Q: The target is a bacterial (2Fe-2S)-binding protein, or possibly one domain of it: MSKDENSWFKVCHQEEIPGDKVKKFSLDKVEILVAKSKKGFVAFPTMCPHMAEPLNESGLISDGLLTCSKHLWQWELSTGESKGVAEVDLLTYSTKIVDEYIWVYMDNELKYEYEEEEDDDFEW

The starting design is a 65-residue minibinder: SKERERMIEILFNSAVKAVRERDKKEAIELWIQIVKYKFGIKDRKIAREIAKIYARELVDYLASQ

Here is the predicted structure of the unmutated complex.
Amino acid sequence: MSKDENSWFKVCHQEEIPGDKVKKFSLDKVEILVAKSKKGFVAFPTMCPHMAEPLNESGLISDGLLTCSKHLWQWELSTGESKGVAEVDLLTYSTKIVDEYIWVYMDNELKYEYEEEEDDDFEW
Amino acid sequence: SKERERMIEILFNSAVKAVRERDKKEAIELWIQIVKYKFGIKDRKIAREIAKIYARELVDYLASQ
């Protein structure tokens, strides 16, 4: 992937992103996903904000919503806004289209903080 | 709504599988999502305490089969 002086990466031609699937790219050894939204293209981290399920495997796109099939957390792709039972918004990278190519801005990898919860009082 | 009921059914089927596989964390997590859909509870800590009750009941039910 080529990177300019302002941390913009040229990712792919817009026709390479199907309307119903995420596609994974490596930007300077950081993996990201790109998907088509109702308003254009969205780029986001590979891992679900919930429990780090890889969204290139478990992510389903329908009607502008991204759904992680593991626990059914959902997001509006065009905004990253959580829907349904999701408690954490989808982090997104800025994107632009130049000469029909998708560019993604990344100066640092976007990461979620995952909390560990214990249920020591739950007897199996 | 029909969509909410469908989500609950999918999550419940997964919760049964998680209990049969003795995956405690997954079973409780799936019940947290079910409780949030079923009762409209947004507070995760409250939903989690309720979910443990339902998860215990499912464990006991499946053990009695």

How does it sit on the target?

A: Every structure and binding effect here is a computer prediction, not a measurement. The binder's first helix lies against target His71 and Leu72. Its second meets target His50, Met51, His71, Trp73, Val85 and Glu87. Its third offers positive side chains to the target's acidic tail, whose Phe122 and Trp124 also nestle against the binder.

Q: Each step is compared with the baseline, the best design so far. What does Arg48Tyr do in the third helix?

A: It gives a poorer predicted binder, so arginine stays. Arg48 forms a salt bridge with target Glu117, whereas tyrosine hydrogen-bonds to target Asp121 and the Asp119 backbone. Binder Arg44 also loses its bridge to target Glu87. Neutral hydrogen bonds may be a poor trade for positive charge beside so many acids.

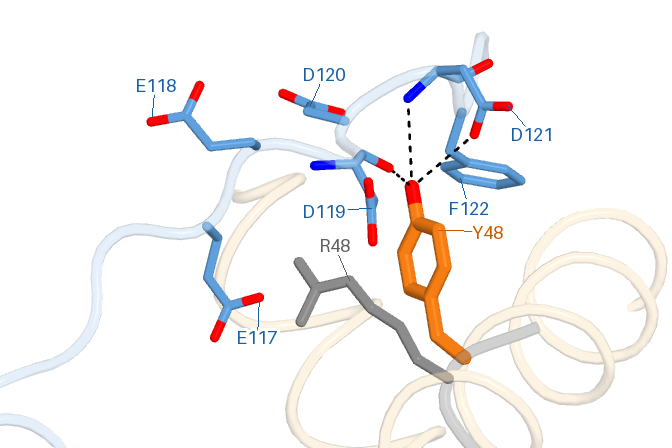
Arg48Tyr beside target Glu117 through Phe122, with the old side chain gray, the new one orange and target residues blue. In every panel, a dashed line is a polar contact in that particular model; the discussion ignores those that don't recur across predictions.

Q: What about Glu26Val in the second helix?

A: This is expected to be a much weaker binder and is dropped. Glu26 rests on target His71 and hydrogen-bonds to it. Valine's side chain cannot make that bond, a plausible cause, though the variant has no reliable bound structure to inspect.

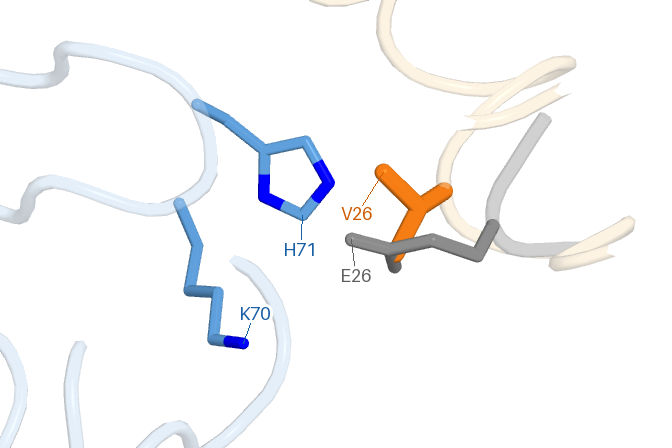
Glu26Val with target Lys70 and His71.

Q: And Lys24Trp in the second helix with Arg44Asn in the third?

A: The pair is predicted to be harmful, and neither is kept. Lys24 hydrogen-bonds to the target's Phe122 backbone and lies against Phe122 and Trp124, while Arg44 pairs with target Glu87 and Glu117. Both edits remove positive charge, but the new arrangement is uncertain and their effects cannot be separated.

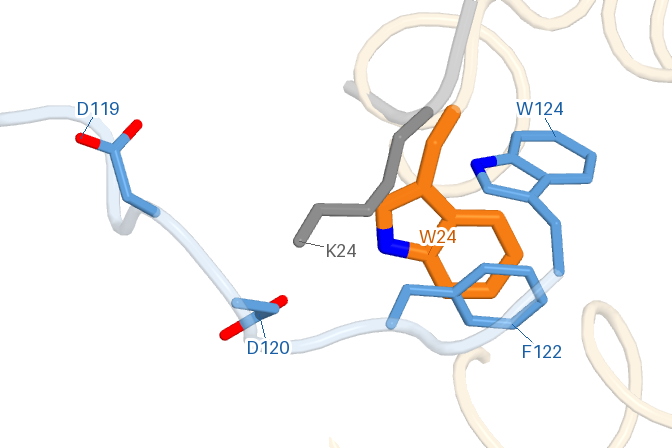
Lys24Trp with target Asp119, Asp120, Phe122 and Trp124.

Q: How does Ser14Lys fare in the first helix?

A: It makes a better predicted binder and joins the baseline. Serine has no lasting contact with the target, while lysine hydrogen-bonds to the backbone of target Ser69. Its extra length probably spans a gap that serine cannot.

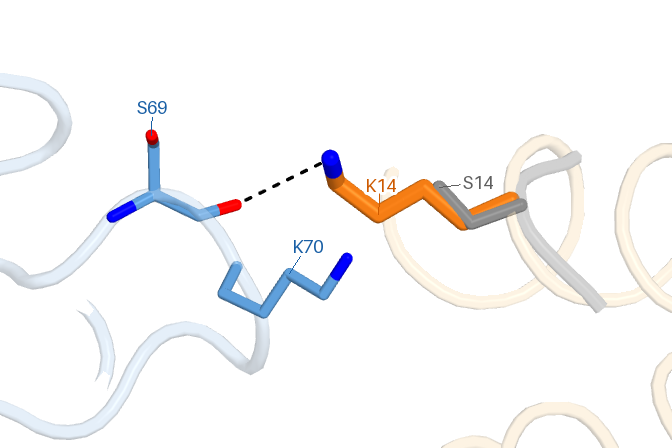
Ser14Lys with target Ser69 and Lys70.

Q: What happens with Leu11Ile, one turn away?

A: Predicted binding is far weaker, so leucine remains. Leu11 fits against target His71 and Leu72, and the isoleucine variant cannot be placed with confidence. Isoleucine is the same size but branches closer to the backbone, which suggests that shape matters here as well as hydrophobicity.

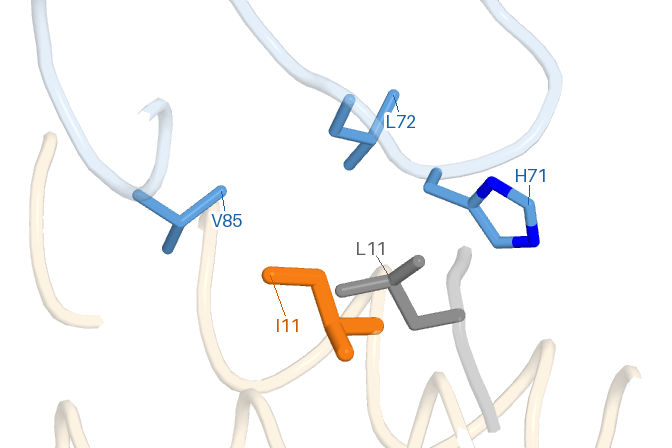
Leu11Ile with target His71, Leu72 and Val85.

Q: What about Gln33Asp in the second helix?

A: It is predicted to be very harmful and is discarded. Aspartate keeps glutamine's hydrogen bond to target Trp73 and adds contact with target Val85. Elsewhere, however, binder Glu29, Lys36 and Arg56 lose their packing against target His71, Val85 and Phe122, respectively. A shorter, charged side chain may preserve the local bond while unsettling the wider fit.

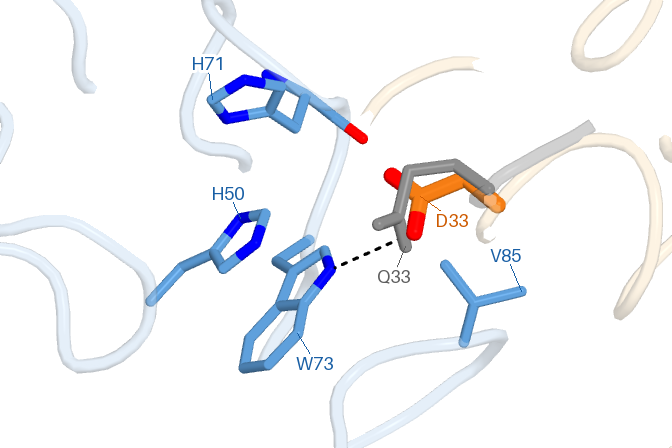
Gln33Asp with target His50, His71, Trp73 and Val85.

Q: And Lys36Glu, further along that helix?

A: The result is a much poorer predicted binder, leaving the baseline unchanged. Lys36 forms a salt bridge with target Glu87 and a hydrogen bond to the target's Val85 backbone. No dependable pose emerges for the variant, but glutamate would presumably repel the acid that lysine attracts.

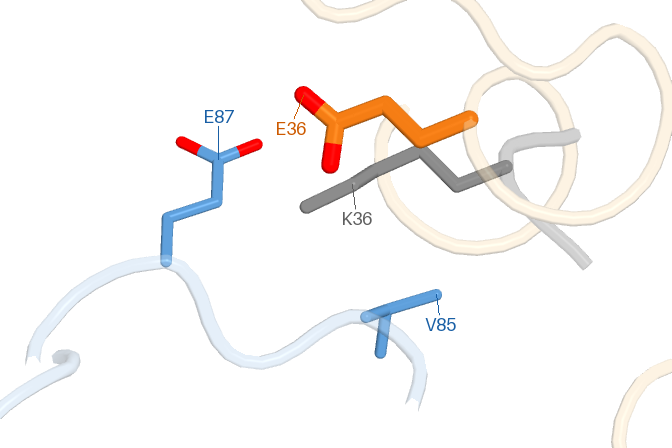
Lys36Glu with target Val85 and Glu87.

Q: What comes of combining Glu26Arg and Arg44Leu?

A: That design is expected to bind far more weakly and is set aside. It replaces the glutamate bonded to target His71 and the arginine paired with target Glu87 and Glu117. Either loss could matter, and where the new side chains sit is unresolved.

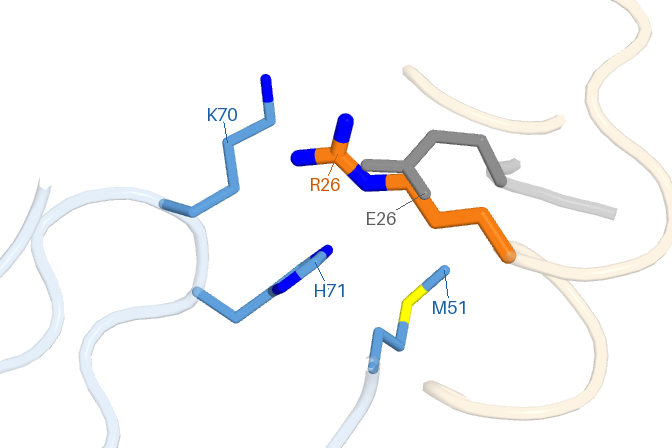
Glu26Arg with target Met51, Lys70 and His71.

Q: How about Val19Met in the first helix, together with Arg48Leu?

A: Together they are predicted to be very harmful, so both are dropped. Val19 sits against target Trp124, which methionine only grazes. Arg48 bridges to target Glu117 and Asp120 in this baseline, while leucine finds no steady partner. Binder Arg44 also loses target Glu87. Lost packing and lost charge pairing could both contribute.

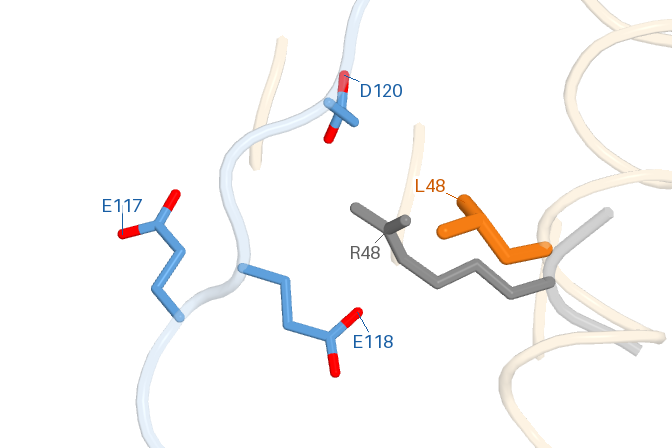
Arg48Leu with target Glu117, Glu118 and Asp120.

Q: What does Lys36Gln do?

A: It gives a far poorer predicted binder, and lysine stays. Glutamine hydrogen-bonds to target Glu87 but gives up the salt bridge and the contacts with target Val85. Since both neutral and negative replacements fare badly, this position seems to need lysine's positive charge, perhaps along with its reach.

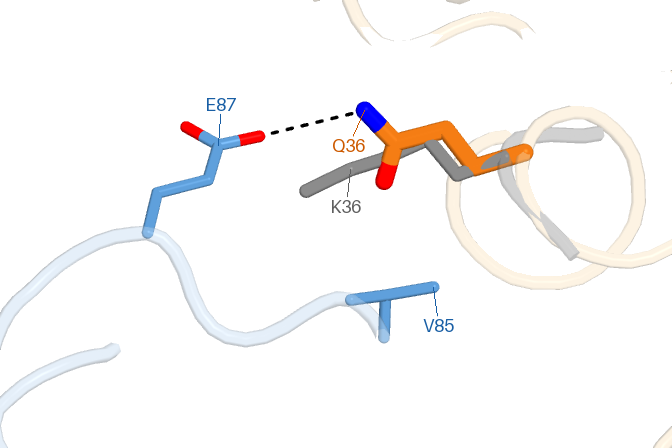
Lys36Gln with target Val85 and Glu87.

Q: And Ile41Val, in the loop between the second and third helices?

A: This is expected to be a stronger binder and becomes the baseline, with Lys14 retained. Neither isoleucine nor the smaller valine touches the target consistently, so the contacts do not explain the gain.

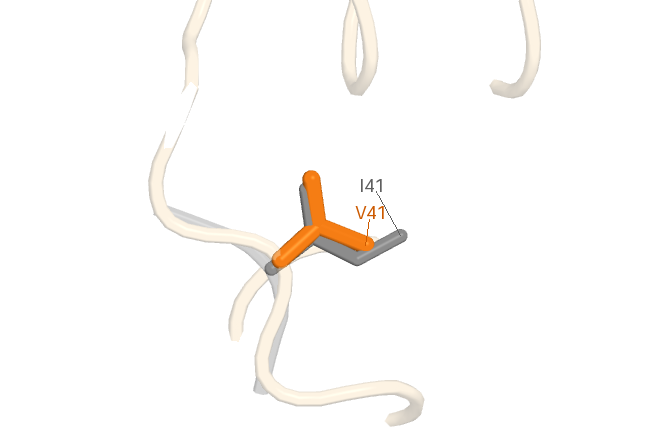
Ile41Val, with no target residue near enough to show.

Q: What about Lys24Gln paired with Arg48Tyr?

A: A much weaker binder is predicted, and the pair is not kept. Gln24 preserves lysine's bond to the target's Phe122 backbone and its packing on the tail's aromatic rings. Tyr48 trades the salt bridge with target Glu117 for a hydrogen bond to target Asp121. Removing positive charges near the acidic tail may be the cost, though this step does not isolate either edit's share.

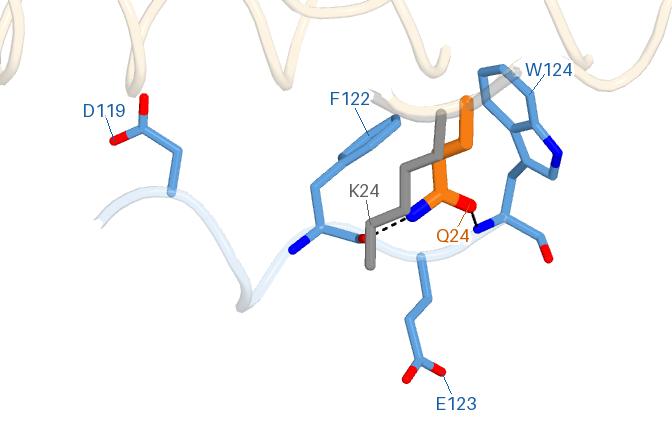
Lys24Gln with target Asp119, Phe122, Glu123 and Trp124.

Q: How does Glu29Ala fare in the second helix?

A: It is predicted to do great harm, so the baseline stands. Glu29 hydrogen-bonds to target His50 and lies against His50, Met51 and His71. Alanine keeps only the Met51 contact, and binder Lys36 loses hold of target Val85. Glutamate's contacts apparently outweigh any repulsion from nearby target Glu117.

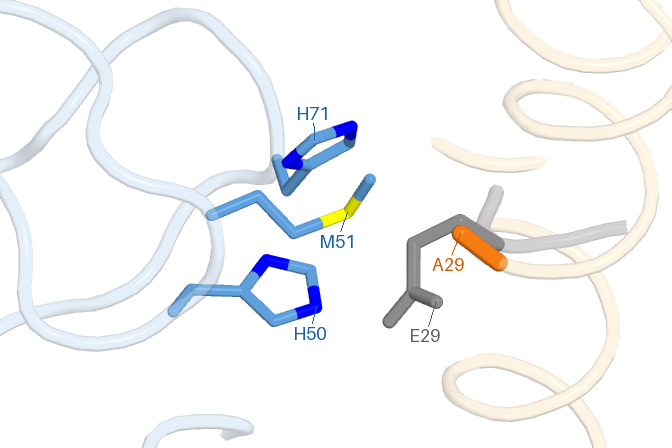
Glu29Ala with target His50, Met51 and His71.

Q: What happens with Met7Leu and Ile10Met in the first helix?

A: They make a much poorer predicted binder and are discarded. Both original residues press against Leu72 on a target strand. Met10 still does, but Leu7 hardly reaches it. Looser hydrophobic packing is a possible cause, although neither edit is tested alone.

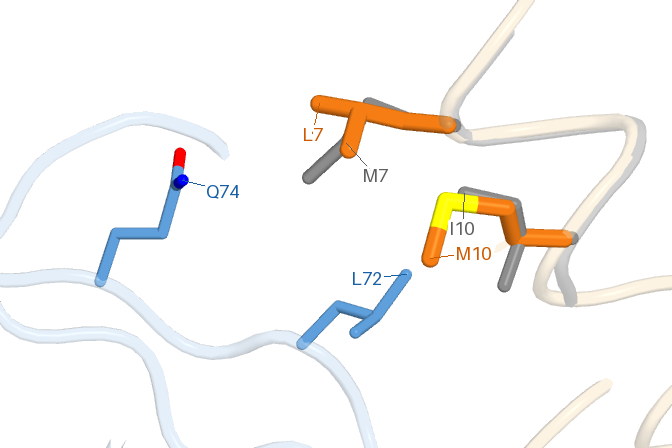
Met7Leu and Ile10Met with target Leu72 and Gln74.

Q: And Lys24Leu by itself?

A: Binding is expected to be far weaker, so Lys24 remains. Leucine still lies against target Phe122 and Trp124 but cannot make lysine's hydrogen bond to the backbone, and binder Ala27 loses contact with target Trp124. Packing alone seems insufficient. Every replacement tried here removes the positive charge, which may be what suits this acidic stretch.

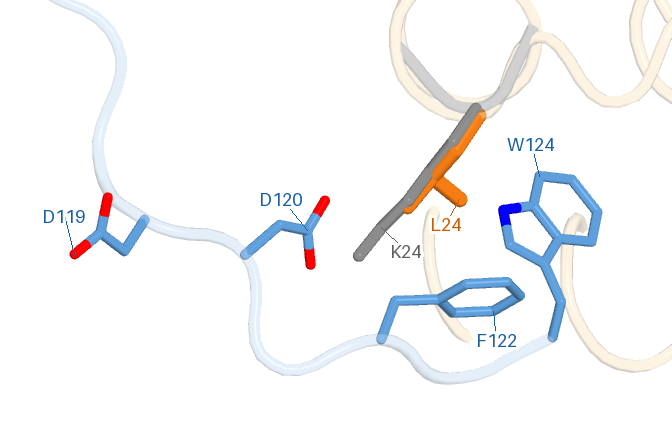
Lys24Leu with target Asp119, Asp120, Phe122 and Trp124.

Q: What does Glu29His do?

A: This edit is predicted to be very harmful and is dropped. Histidine touches target Met51 and hydrogen-bonds to target Glu117, replacing a close approach of like charges. Yet, like alanine, it loses target His50 and His71, which supports the idea that engaging those histidines is this position's main job.

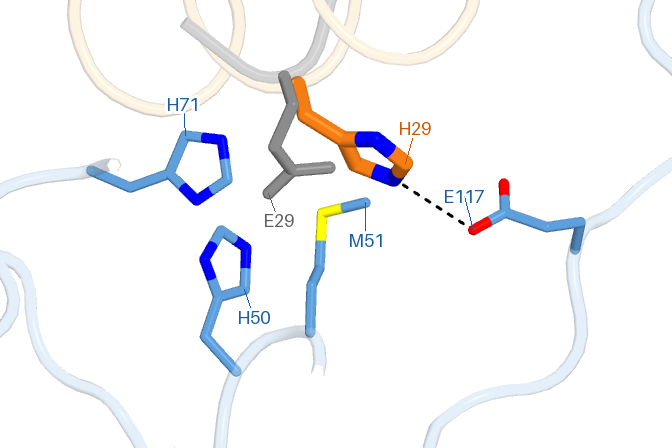
Glu29His with target His50, Met51, His71 and Glu117.

Q: How about Glu5Ala in the first helix with Tyr37Arg in the second?

A: The pair gives a better predicted binder, and both enter the baseline. Arg37 keeps tyrosine's contact with target Val85 and adds a hydrogen bond to the target's Leu72 backbone. Position 5 has no steady contact before or after. Binder Arg22 and Ile28 gain packing on the target's tail, while binder Lys36 loses its bond to Val85. Arginine's ability to both pack and donate hydrogen bonds offers an explanation, but the credit belongs to the pair.

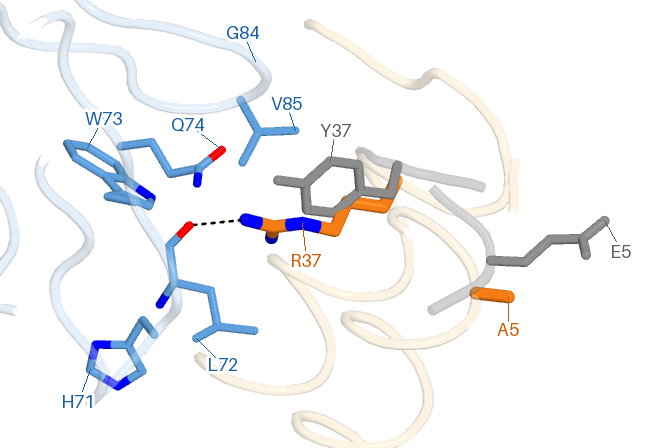
Tyr37Arg and Glu5Ala with target His71 through Gln74, Gly84 and Val85.

Q: What if Val41Ile restores the original loop residue?

A: That is predicted to be about neutral, so valine stays. Neither residue has a steady target partner, though binder Lys36 stops touching target Val85. Valine's earlier advantage may depend on the surrounding sequence, so it makes a weak basis for a rule.

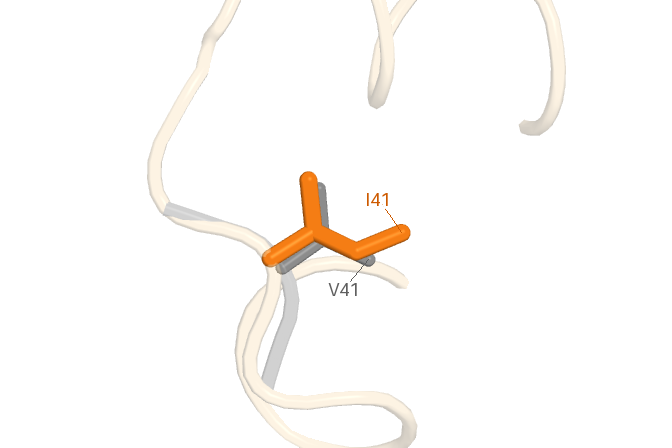
Val41Ile, with no target residue close enough to draw.

Q: And Arg44Asn on its own?

A: It is expected to be a much weaker binder and is not adopted. Arginine's salt bridge to target Glu117 gives way to a hydrogen bond with target Glu87, and binder Arg48 loses its own bridge to Glu117. A long, positive side chain here probably helps hold the tail near the third helix.

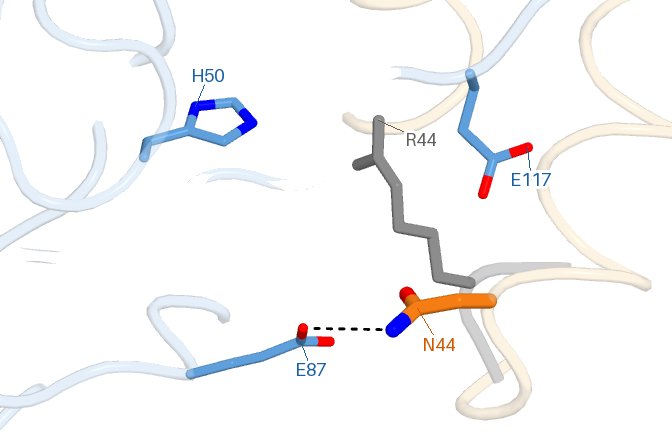
Arg44Asn with target His50, Glu87 and Glu117.

Q: Which design comes out best overall?

A: The one carrying Glu5Ala, Ser14Lys, Tyr37Arg and Ile41Val. It is a far better predicted binder than the start, with a confidently modelled interface: SKERARMIEILFNKAVKAVRERDKKEAIELWIQIVKRKFGVKDRKIAREIAKIYARELVDYLASQ

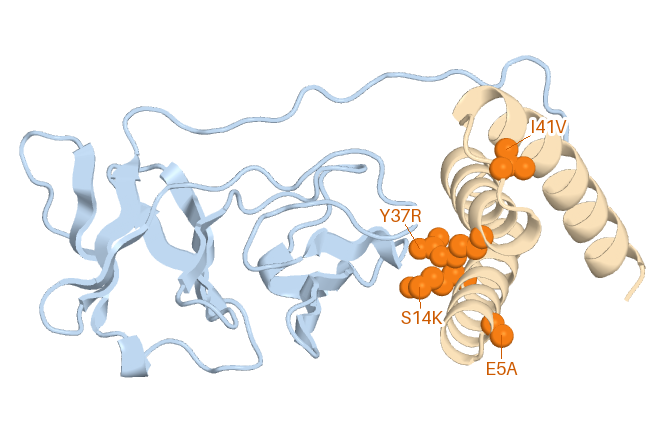
The final complex, with the target pale blue, the binder pale orange and side chains that differ from the start as orange spheres.

Q: So what does this target want from a binder?

A: The predictions favor long, positive side chains facing its acids: binder Lys36 at target Glu87, and binder Lys24, Arg44 and Arg48 along the tail. At target His50, His71 and Trp73 they favor hydrogen-bonding partners of suitable length, namely binder Glu29, Glu26 and Gln33. Binder Met7, Ile10 and Leu11 supply hydrophobic cover for target Leu72, as binder Val19 does for target Trp124. Reaching the target's backbone also looks useful, through binder Lys14 and possibly Arg37.

They argue against trading salt bridges for neutral hydrogen bonds, putting an acid at binder position 33 or 36, and replacing the glutamates that meet the target's histidines. Even a hydrophobic swap as modest as Leu11Ile can carry a large predicted cost.